Mutating a minibinder against a PTS EIIA type-2 domain-containing protein from Bacillota

Target sequence: MSQIDLAEVLVKEAVILDAGNVASKQMVFACLASQFKKAGVIRDTDEYIKSLEERESIGSTFMGNFIALPHGRSETVIRPGIGFLRCKEPFRYQSFDEEGDVRYVFMLAVSKGEEGSNEHLRVLASLARLLAHREFIEKLEQVETYEELLAIVKTCQQEIAG

Starting binder: MEEAFEDLRKLKEYVKKEFGDDISDEDEIFLRRIMFFLLDNLYYFLSDDDPDYPDYIDEEMEIVKEVVEELIEYYRERRERQ

Backbone model:
Amino acid sequence: MSQIDLAEVLVKEAVILDAGNVASKQMVFACLASQFKKAGVIRDTDEYIKSLEERESIGSTFMGNFIALPHGRSETVIRPGIGFLRCKEPFRYQSFDEEGDVRYVFMLAVSKGEEGSNEHLRVLASLARLLAHREFIEKLEQVETYEELLAIVKTCQQEIAG
Amino acid sequence: MEEAFEDLRKLKEYVKKEFGDDISDEDEIFLRRIMFFLLDNLYYFLSDDDPDYPDYIDEEMEIVKEVVEELIEYYRERRERQ
Repeated sequence: MSQIDLAEVLVKEAVILDAGNVASKQMVFACLASQFKKAGVIRDTDEYIKSLEERESIGSTFMGNFIALPHGRSETVIRPGIGFLRCKEPFRYQSFDEEGDVRYVFMLAVSKGEEGSNEHLRVLASLARLLAHREFIEKLEQVETYEELLAIVKTCQQEIAG
Repeated sequence: MEEAFEDLRKLKEYVKKEFGDDISDEDEIFLRRIMFFLLDNLYYFLSDDDPDYPDYIDEEMEIVKEVVEELIEYYRERRERQ
């Protein structure tokens, strides 16, 4: 199985690189969901946030290493999308039965149904491949623009696919 | 469906054999977490009773199996280089 091209699903409007005063997971959900709606990724922020909370209720989305991967499948999703938020300072991320400090949030939206089901796991798997490589994580700290983020995603995915 | 859950259990056991309980290297611990994160999400996907969901269970299993096997190989190569 080939990787999903993550550059095609990264949502420019939902890339936030110096978020300050992040106090909670719910604040991040609201922020990124609002940007998803502005970008045409979702129709309804409340429905999308509900899907995130449903996923949070069955298992943790805290990954360790300051990373969280909240994700939701919902009929309100028009097209797949990944949002990225990097905090200036870590915040306490509580998810299901785990908690930890988070600075990097990748938020994934996929549609519900046959197409969305396949996309869900393919996008998660492609993202997990990147996150497994220390070089990618180290570069996340250094990006200063959406274009730089897009470039490291493309480059690192190509190197892993080799 | 019950066969898919058994295959998932076997894959989890395979990861546990490759990543022993007492690993202490932070990169190896994170790799283990990534693999279990994928396996848990496959479990949740297989447990989802969505009436619109088609018979694509084999594809979903292959997606996760391929990545887990790739990450195990990456881990083995990393250990051999030290």

All structures and binding changes here are computed predictions, not laboratory measurements.

1. What happens to affinity for the target when E66Q is introduced into the binder? Prediction: affinity holds steady. Glutamate and glutamine both rest against the target's M1, a contact that seems not to need the charge. The starting binder remains the working design.

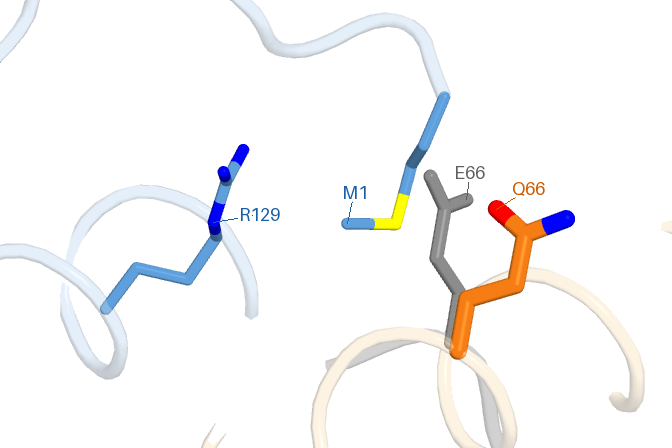
E66Q with target M1 and R129, showing the old side chain in gray, the new one in orange and target residues in blue. Here and below, any dashes link polar atoms that lie close in one sampled model; the text counts only contacts that most of the models share.

2. Do L31G and I34L together cost us anything in binding? Prediction: no, the design gains binding. G31 gives up leucine's contact with target A132, while L34 keeps target A128, L131 and A132 but leaves M63. Binder Y75 gains a hydrogen bond to the A132 backbone. The helices may settle better on this nonpolar patch, though neither mutation can be credited alone. Both enter the working design.

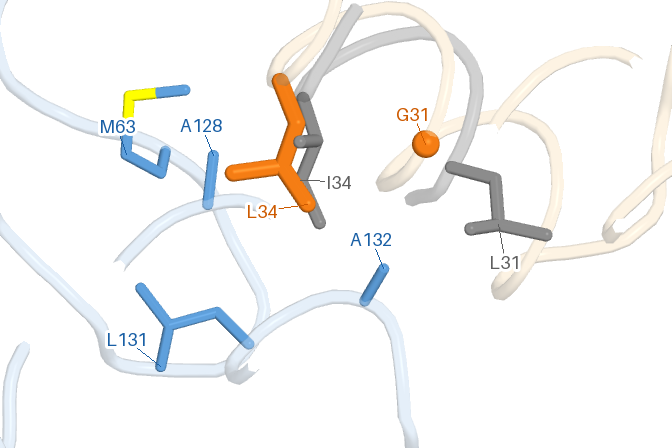
I34L and L31G with target M63, A128, L131 and A132.

3. Does L38V help or hurt? Prediction: neither. Leucine lies against target L124, A125 and A128, whereas the shorter valine only grazes A128. The extra reach appears dispensable. The working design is unchanged.

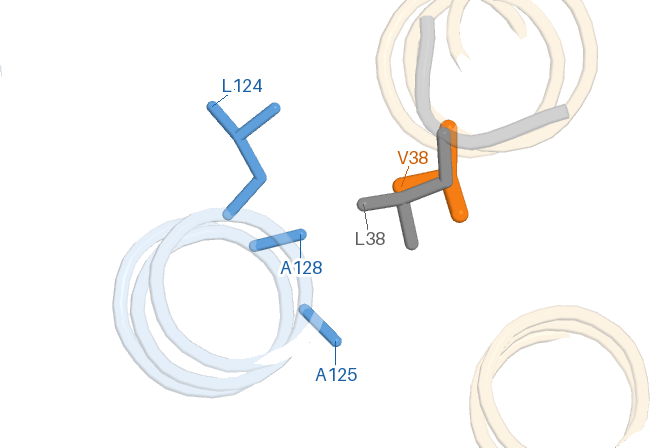
L38V with target L124, A125 and A128.

4. What happens to affinity when N41L is introduced? Prediction: it stays about level. Asparagine hydrogen-bonds to target R55 and H71 and touches L124; leucine gives these up for target L121. In this background, the new nonpolar contact may offset the lost bonds. The working design keeps N41.

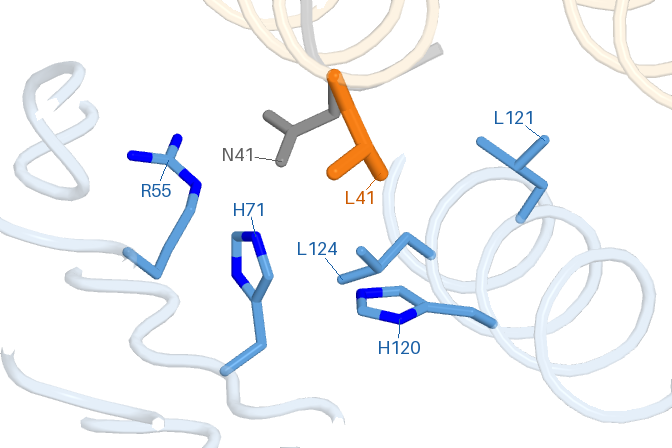
N41L with target R55, H71, H120, L121 and L124.

5. Do F30L, L38V and D50G cost us any binding? Prediction: no, binding improves. L30 retains target M63, N65 and I67 but releases G64, L131 and I137. V38 only brushes the target helix, and G50 loses a salt bridge to target R73, which binder D49 takes up. L38V alone was neutral, suggesting that the gain involves the other mutations or the combination. All three join the working design.

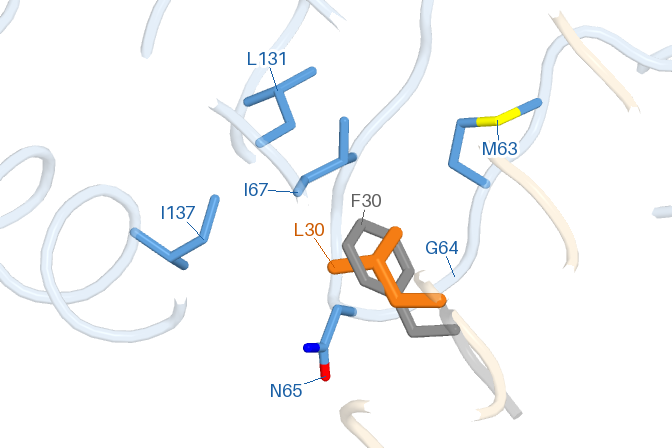
F30L with target M63, G64, N65, I67, L131 and I137.

6. Does E59S help or hurt? Prediction: it hurts. Both side chains hydrogen-bond to target N118, so that contact does not explain the drop. One possibility is that serine lacks the charge and reach to attract target R122, which E59 pairs with in the starting model. E59 stays.

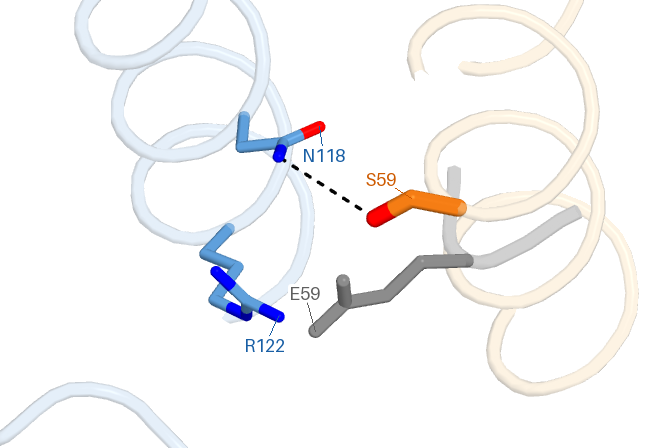
E59S with target N118 and R122.

7. How does affinity respond to E60Q? Prediction: it rises. Glutamate touches target N118 and L121, and glutamine only L121. Binder F45, P51 and Y56 gain contacts with target S117, although D48 loses its salt bridge to target R73. A neutral amide probably sits more comfortably against leucine than a carboxylate does. Q60 enters the working design.

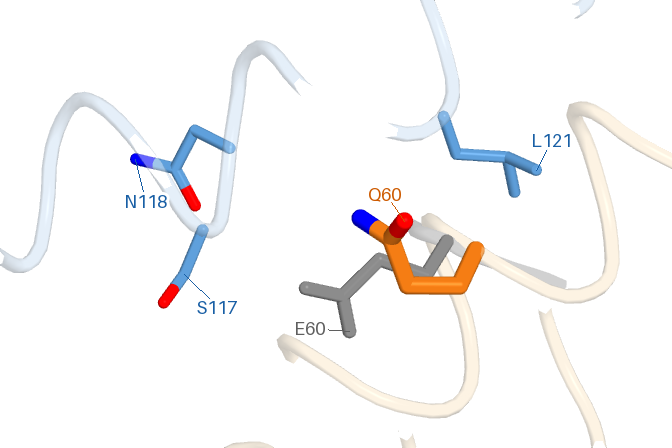
E60Q with target S117, N118 and L121.

8. Do F45L and P51E cost us anything? Prediction: no cost; binding holds. L45 keeps phenylalanine's contacts with target R73 and S117 and adds H120 and L121, while E51 loses proline's contact with S117. The changes may cancel, or both may matter little. Neither is kept.

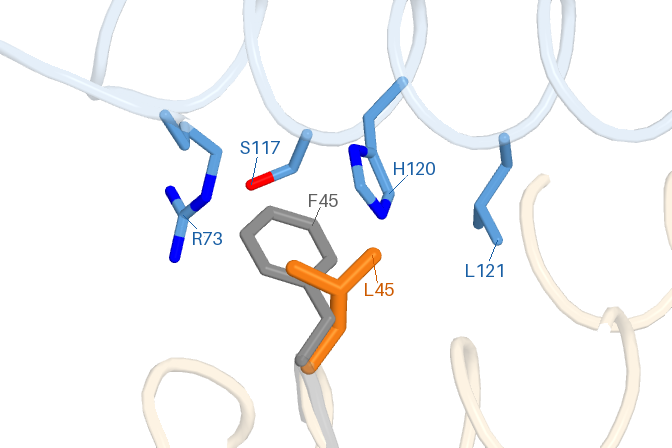
F45L with target R73, S117, H120 and L121.

9. Does pairing D27Y with R33N help or hurt? Prediction: neither. Y27 trades a salt bridge with target R134 for contact with R134 and I137. N33 loses the salt bridge to target E98 but still touches M63, and its hydrogen bond moves from the backbone of F62 to that of M63. These salt bridges look replaceable, at least together. The working design stands.

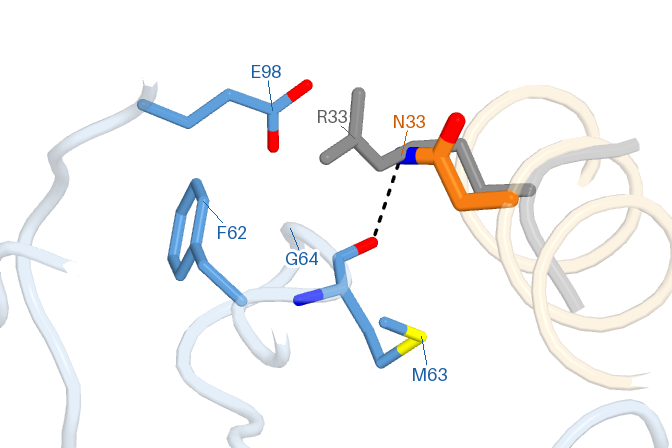
R33N with target F62, M63, G64 and E98.

10. What happens to affinity with R78Y? Prediction: it hardly moves. Arginine lies near the like-charged target R134, and tyrosine finds no lasting partner. Any repulsion relieved is probably weak. R78 remains.

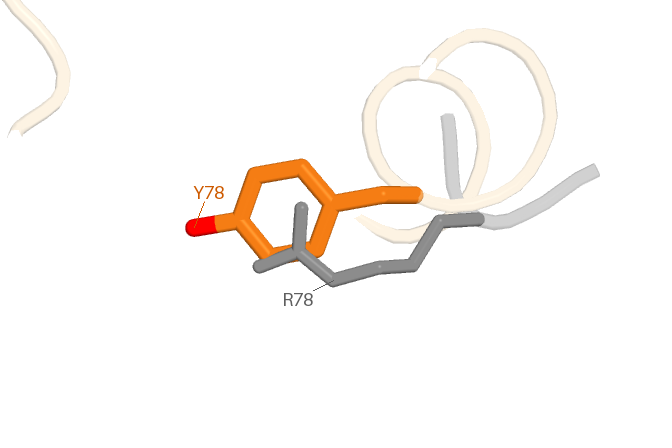
R78Y, with no target residue near enough to be drawn.

11. Do N41L, E70M and Y74I cost us any binding? Prediction: yes, a great deal. L41 touches target L121 and L124 but cannot hydrogen-bond to R55 and H71. M70 stays against target R129 without the salt bridge, and I74 leaves target H133 and only skims A132. The lost polar pairings are plausible causes, but this round cannot divide the blame. None is kept.

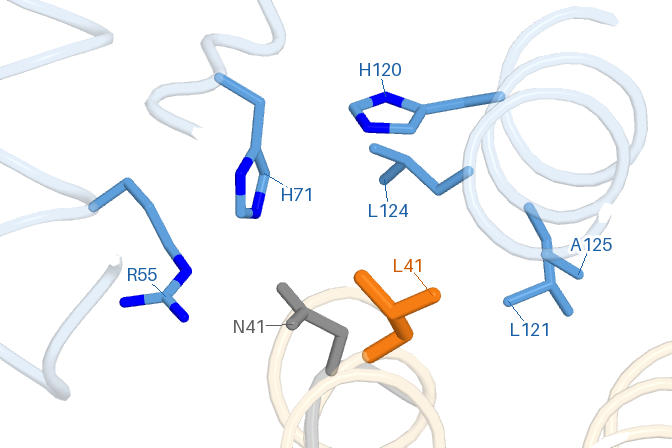
N41L with target R55, H71, H120, L121, L124 and A125.

12. Does N41L with Y56E help or hurt? Prediction: it hurts. L41 again forfeits the bonds to target R55 and H71. E56 loses tyrosine's contact and backbone hydrogen bond with target S117, and makes only glancing contact with E114 and N118. Either loss could contribute. The working design is unchanged.

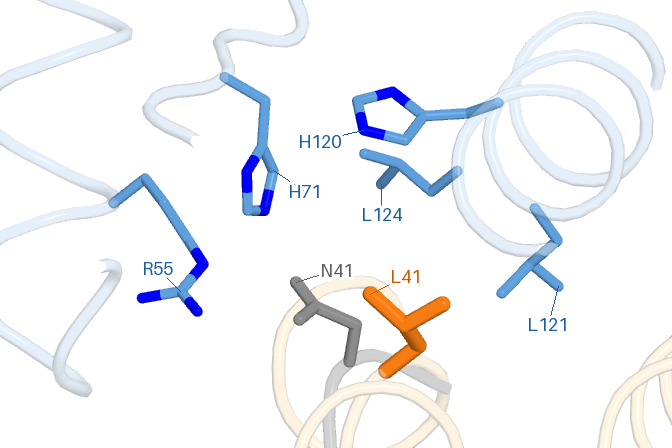
N41L with target R55, H71, H120, L121 and L124.

13. What happens to affinity when Y53N and Q60V are introduced? Prediction: it falls. N53 loses a faint contact with target E114. V60 touches target N118 as well as L121, but binder I63 and V64 slip off L121. The branched valine may disturb the fit there, though its effect is not isolated. Both mutations are dropped.

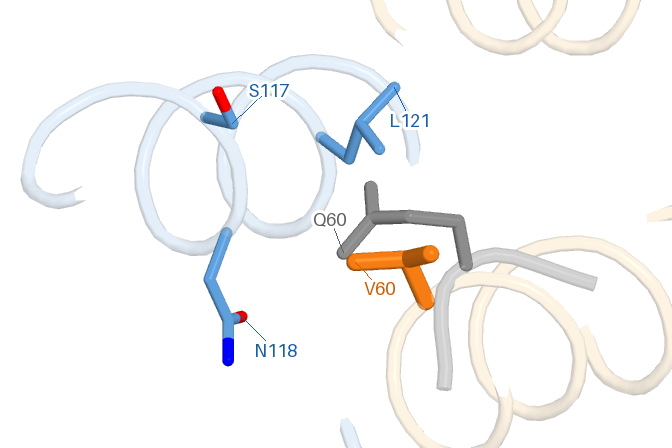
Q60V with target S117, N118 and L121.

14. Does N41L alone cost us anything in the current working design? Prediction: yes, binding drops sharply. Leucine keeps target L124 and adds L121 but loses the hydrogen bonds to R55 and H71. The same mutation was neutral in round 4, so the mutations adopted since may have made the interface more reliant on these bonds. N41 stays.

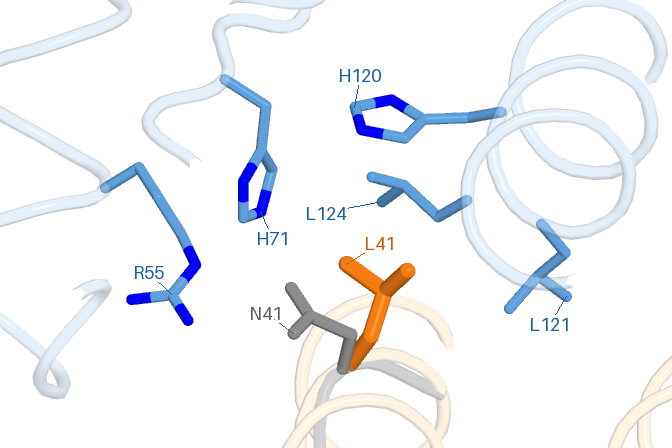
N41L with target R55, H71, H120, L121 and L124.

15. Do R33V and Q60Y help or hurt? Prediction: they hurt badly. V33 still touches target M63 but loses both the E98 salt bridge and the hydrogen bond to the F62 backbone. Y60 adds hydrogen bonds to the backbone of target S117 and N118, yet binder V64 leaves L121. Round 9 tolerated losing the salt bridge, so the missing backbone bond or crowding by tyrosine is a likelier cause. Neither is kept.

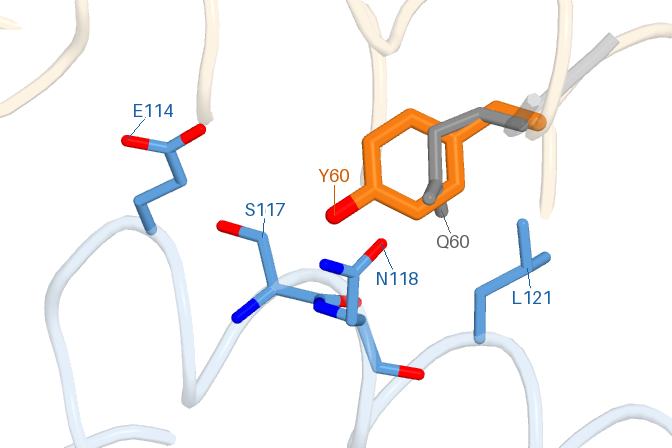
Q60Y with target E114, S117, N118 and L121.

16. How does affinity respond to Y44D with Y56E? Prediction: it holds steady. D44 loses tyrosine's hydrogen bond to the backbone of target I58 and scarcely reaches that residue. E56 exchanges target S117 for a hydrogen bond to N118, despite lying near the like-charged E114. Neither tyrosine seems essential, which points toward N41L as the cause in round 12. The working design stands.

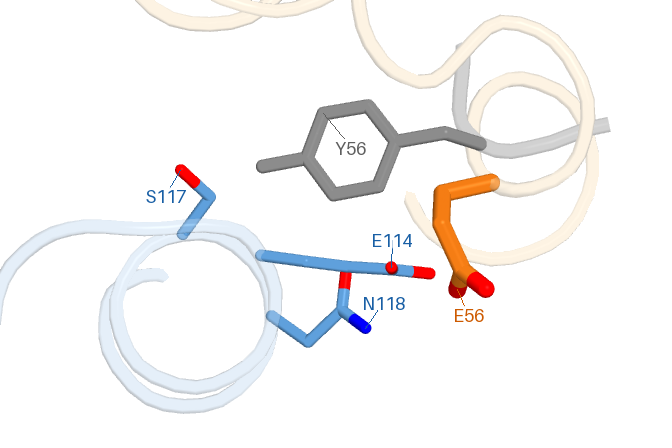
Y56E with target E114, S117 and N118.

17. Do F45W and D49E cost us any binding? Prediction: no, it is about the same. W45 keeps target R73, leaves S117 and spreads across V110, H120, L121 and L124. E49 loses aspartate's salt bridges to target R73 and K112. The broader ring may compensate for them, but the pair is not kept.

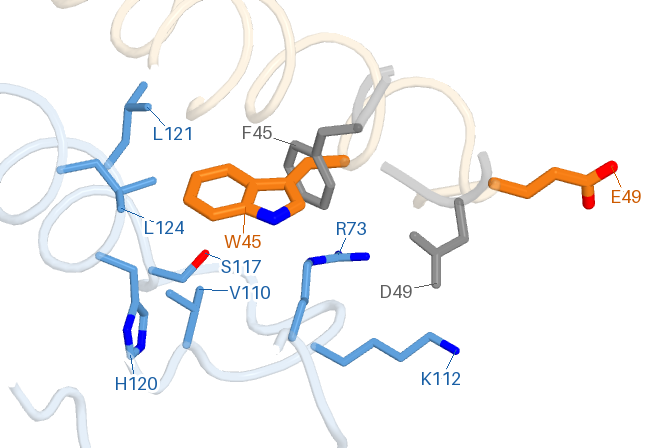
F45W and D49E with target R73, V110, K112, S117, H120, L121 and L124.

18. Does E70M help or hurt? Prediction: it hurts greatly. Methionine lies against target R129 as glutamate does, but cannot form the salt bridge. The charge therefore seems to be what matters, and this mutation or N41L could each account for round 11. E70 stays.

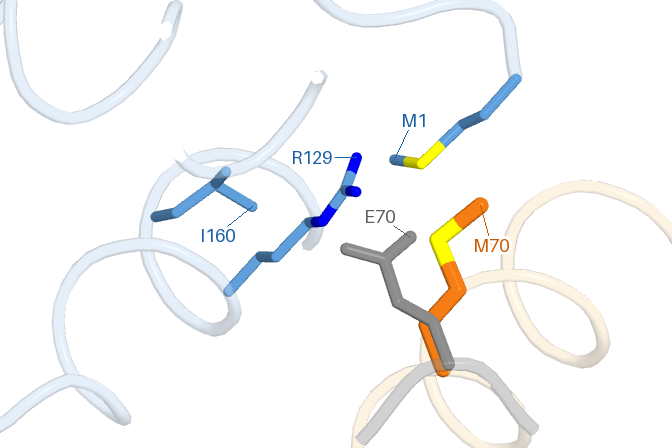
E70M with target M1, R129 and I160.

The best design overall is the working design from round 7. It carries F30L, L31G, I34L, L38V, D50G and E60Q, and is predicted to bind far better than the start, with a confidently modelled interface.

Final binder: MEEAFEDLRKLKEYVKKEFGDDISDEDEILGRRLMFFVLDNLYYFLSDDGPDYPDYIDEQMEIVKEVVEELIEYYRERRERQ

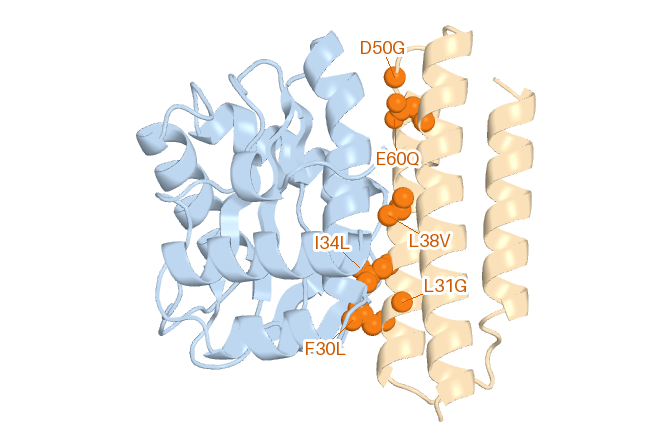
The final complex, with the target in pale blue, the binder in pale orange and side chains that differ from the start as orange spheres.

For this target, the predictions favor a nonpolar core held by a few well-placed polar groups. Binder L30, L34 and F37, the last never mutated, cover the surface formed by target M63, I67, L69, L124, A128, L131 and A132. Extra bulk appears unnecessary at binder positions 30, 31 and 38. Among polar groups, the predictions favor a negative charge at 70 for target R129, asparagine at 41 for target R55 and H71, glutamate over serine at 59 near target R122, and neutral glutamine at 60 against target L121, beside binder I63 and V64.

Binder positions 27, 44, 45, 49, 51, 56, 66 and 78 look more forgiving, though most were changed only in pairs. The predictions argue against nonpolar replacements for E70 or, in the final design, N41. Valine or tyrosine at 60, valine at 33 and asparagine at 53 also call for caution, though each was tried only alongside another mutation.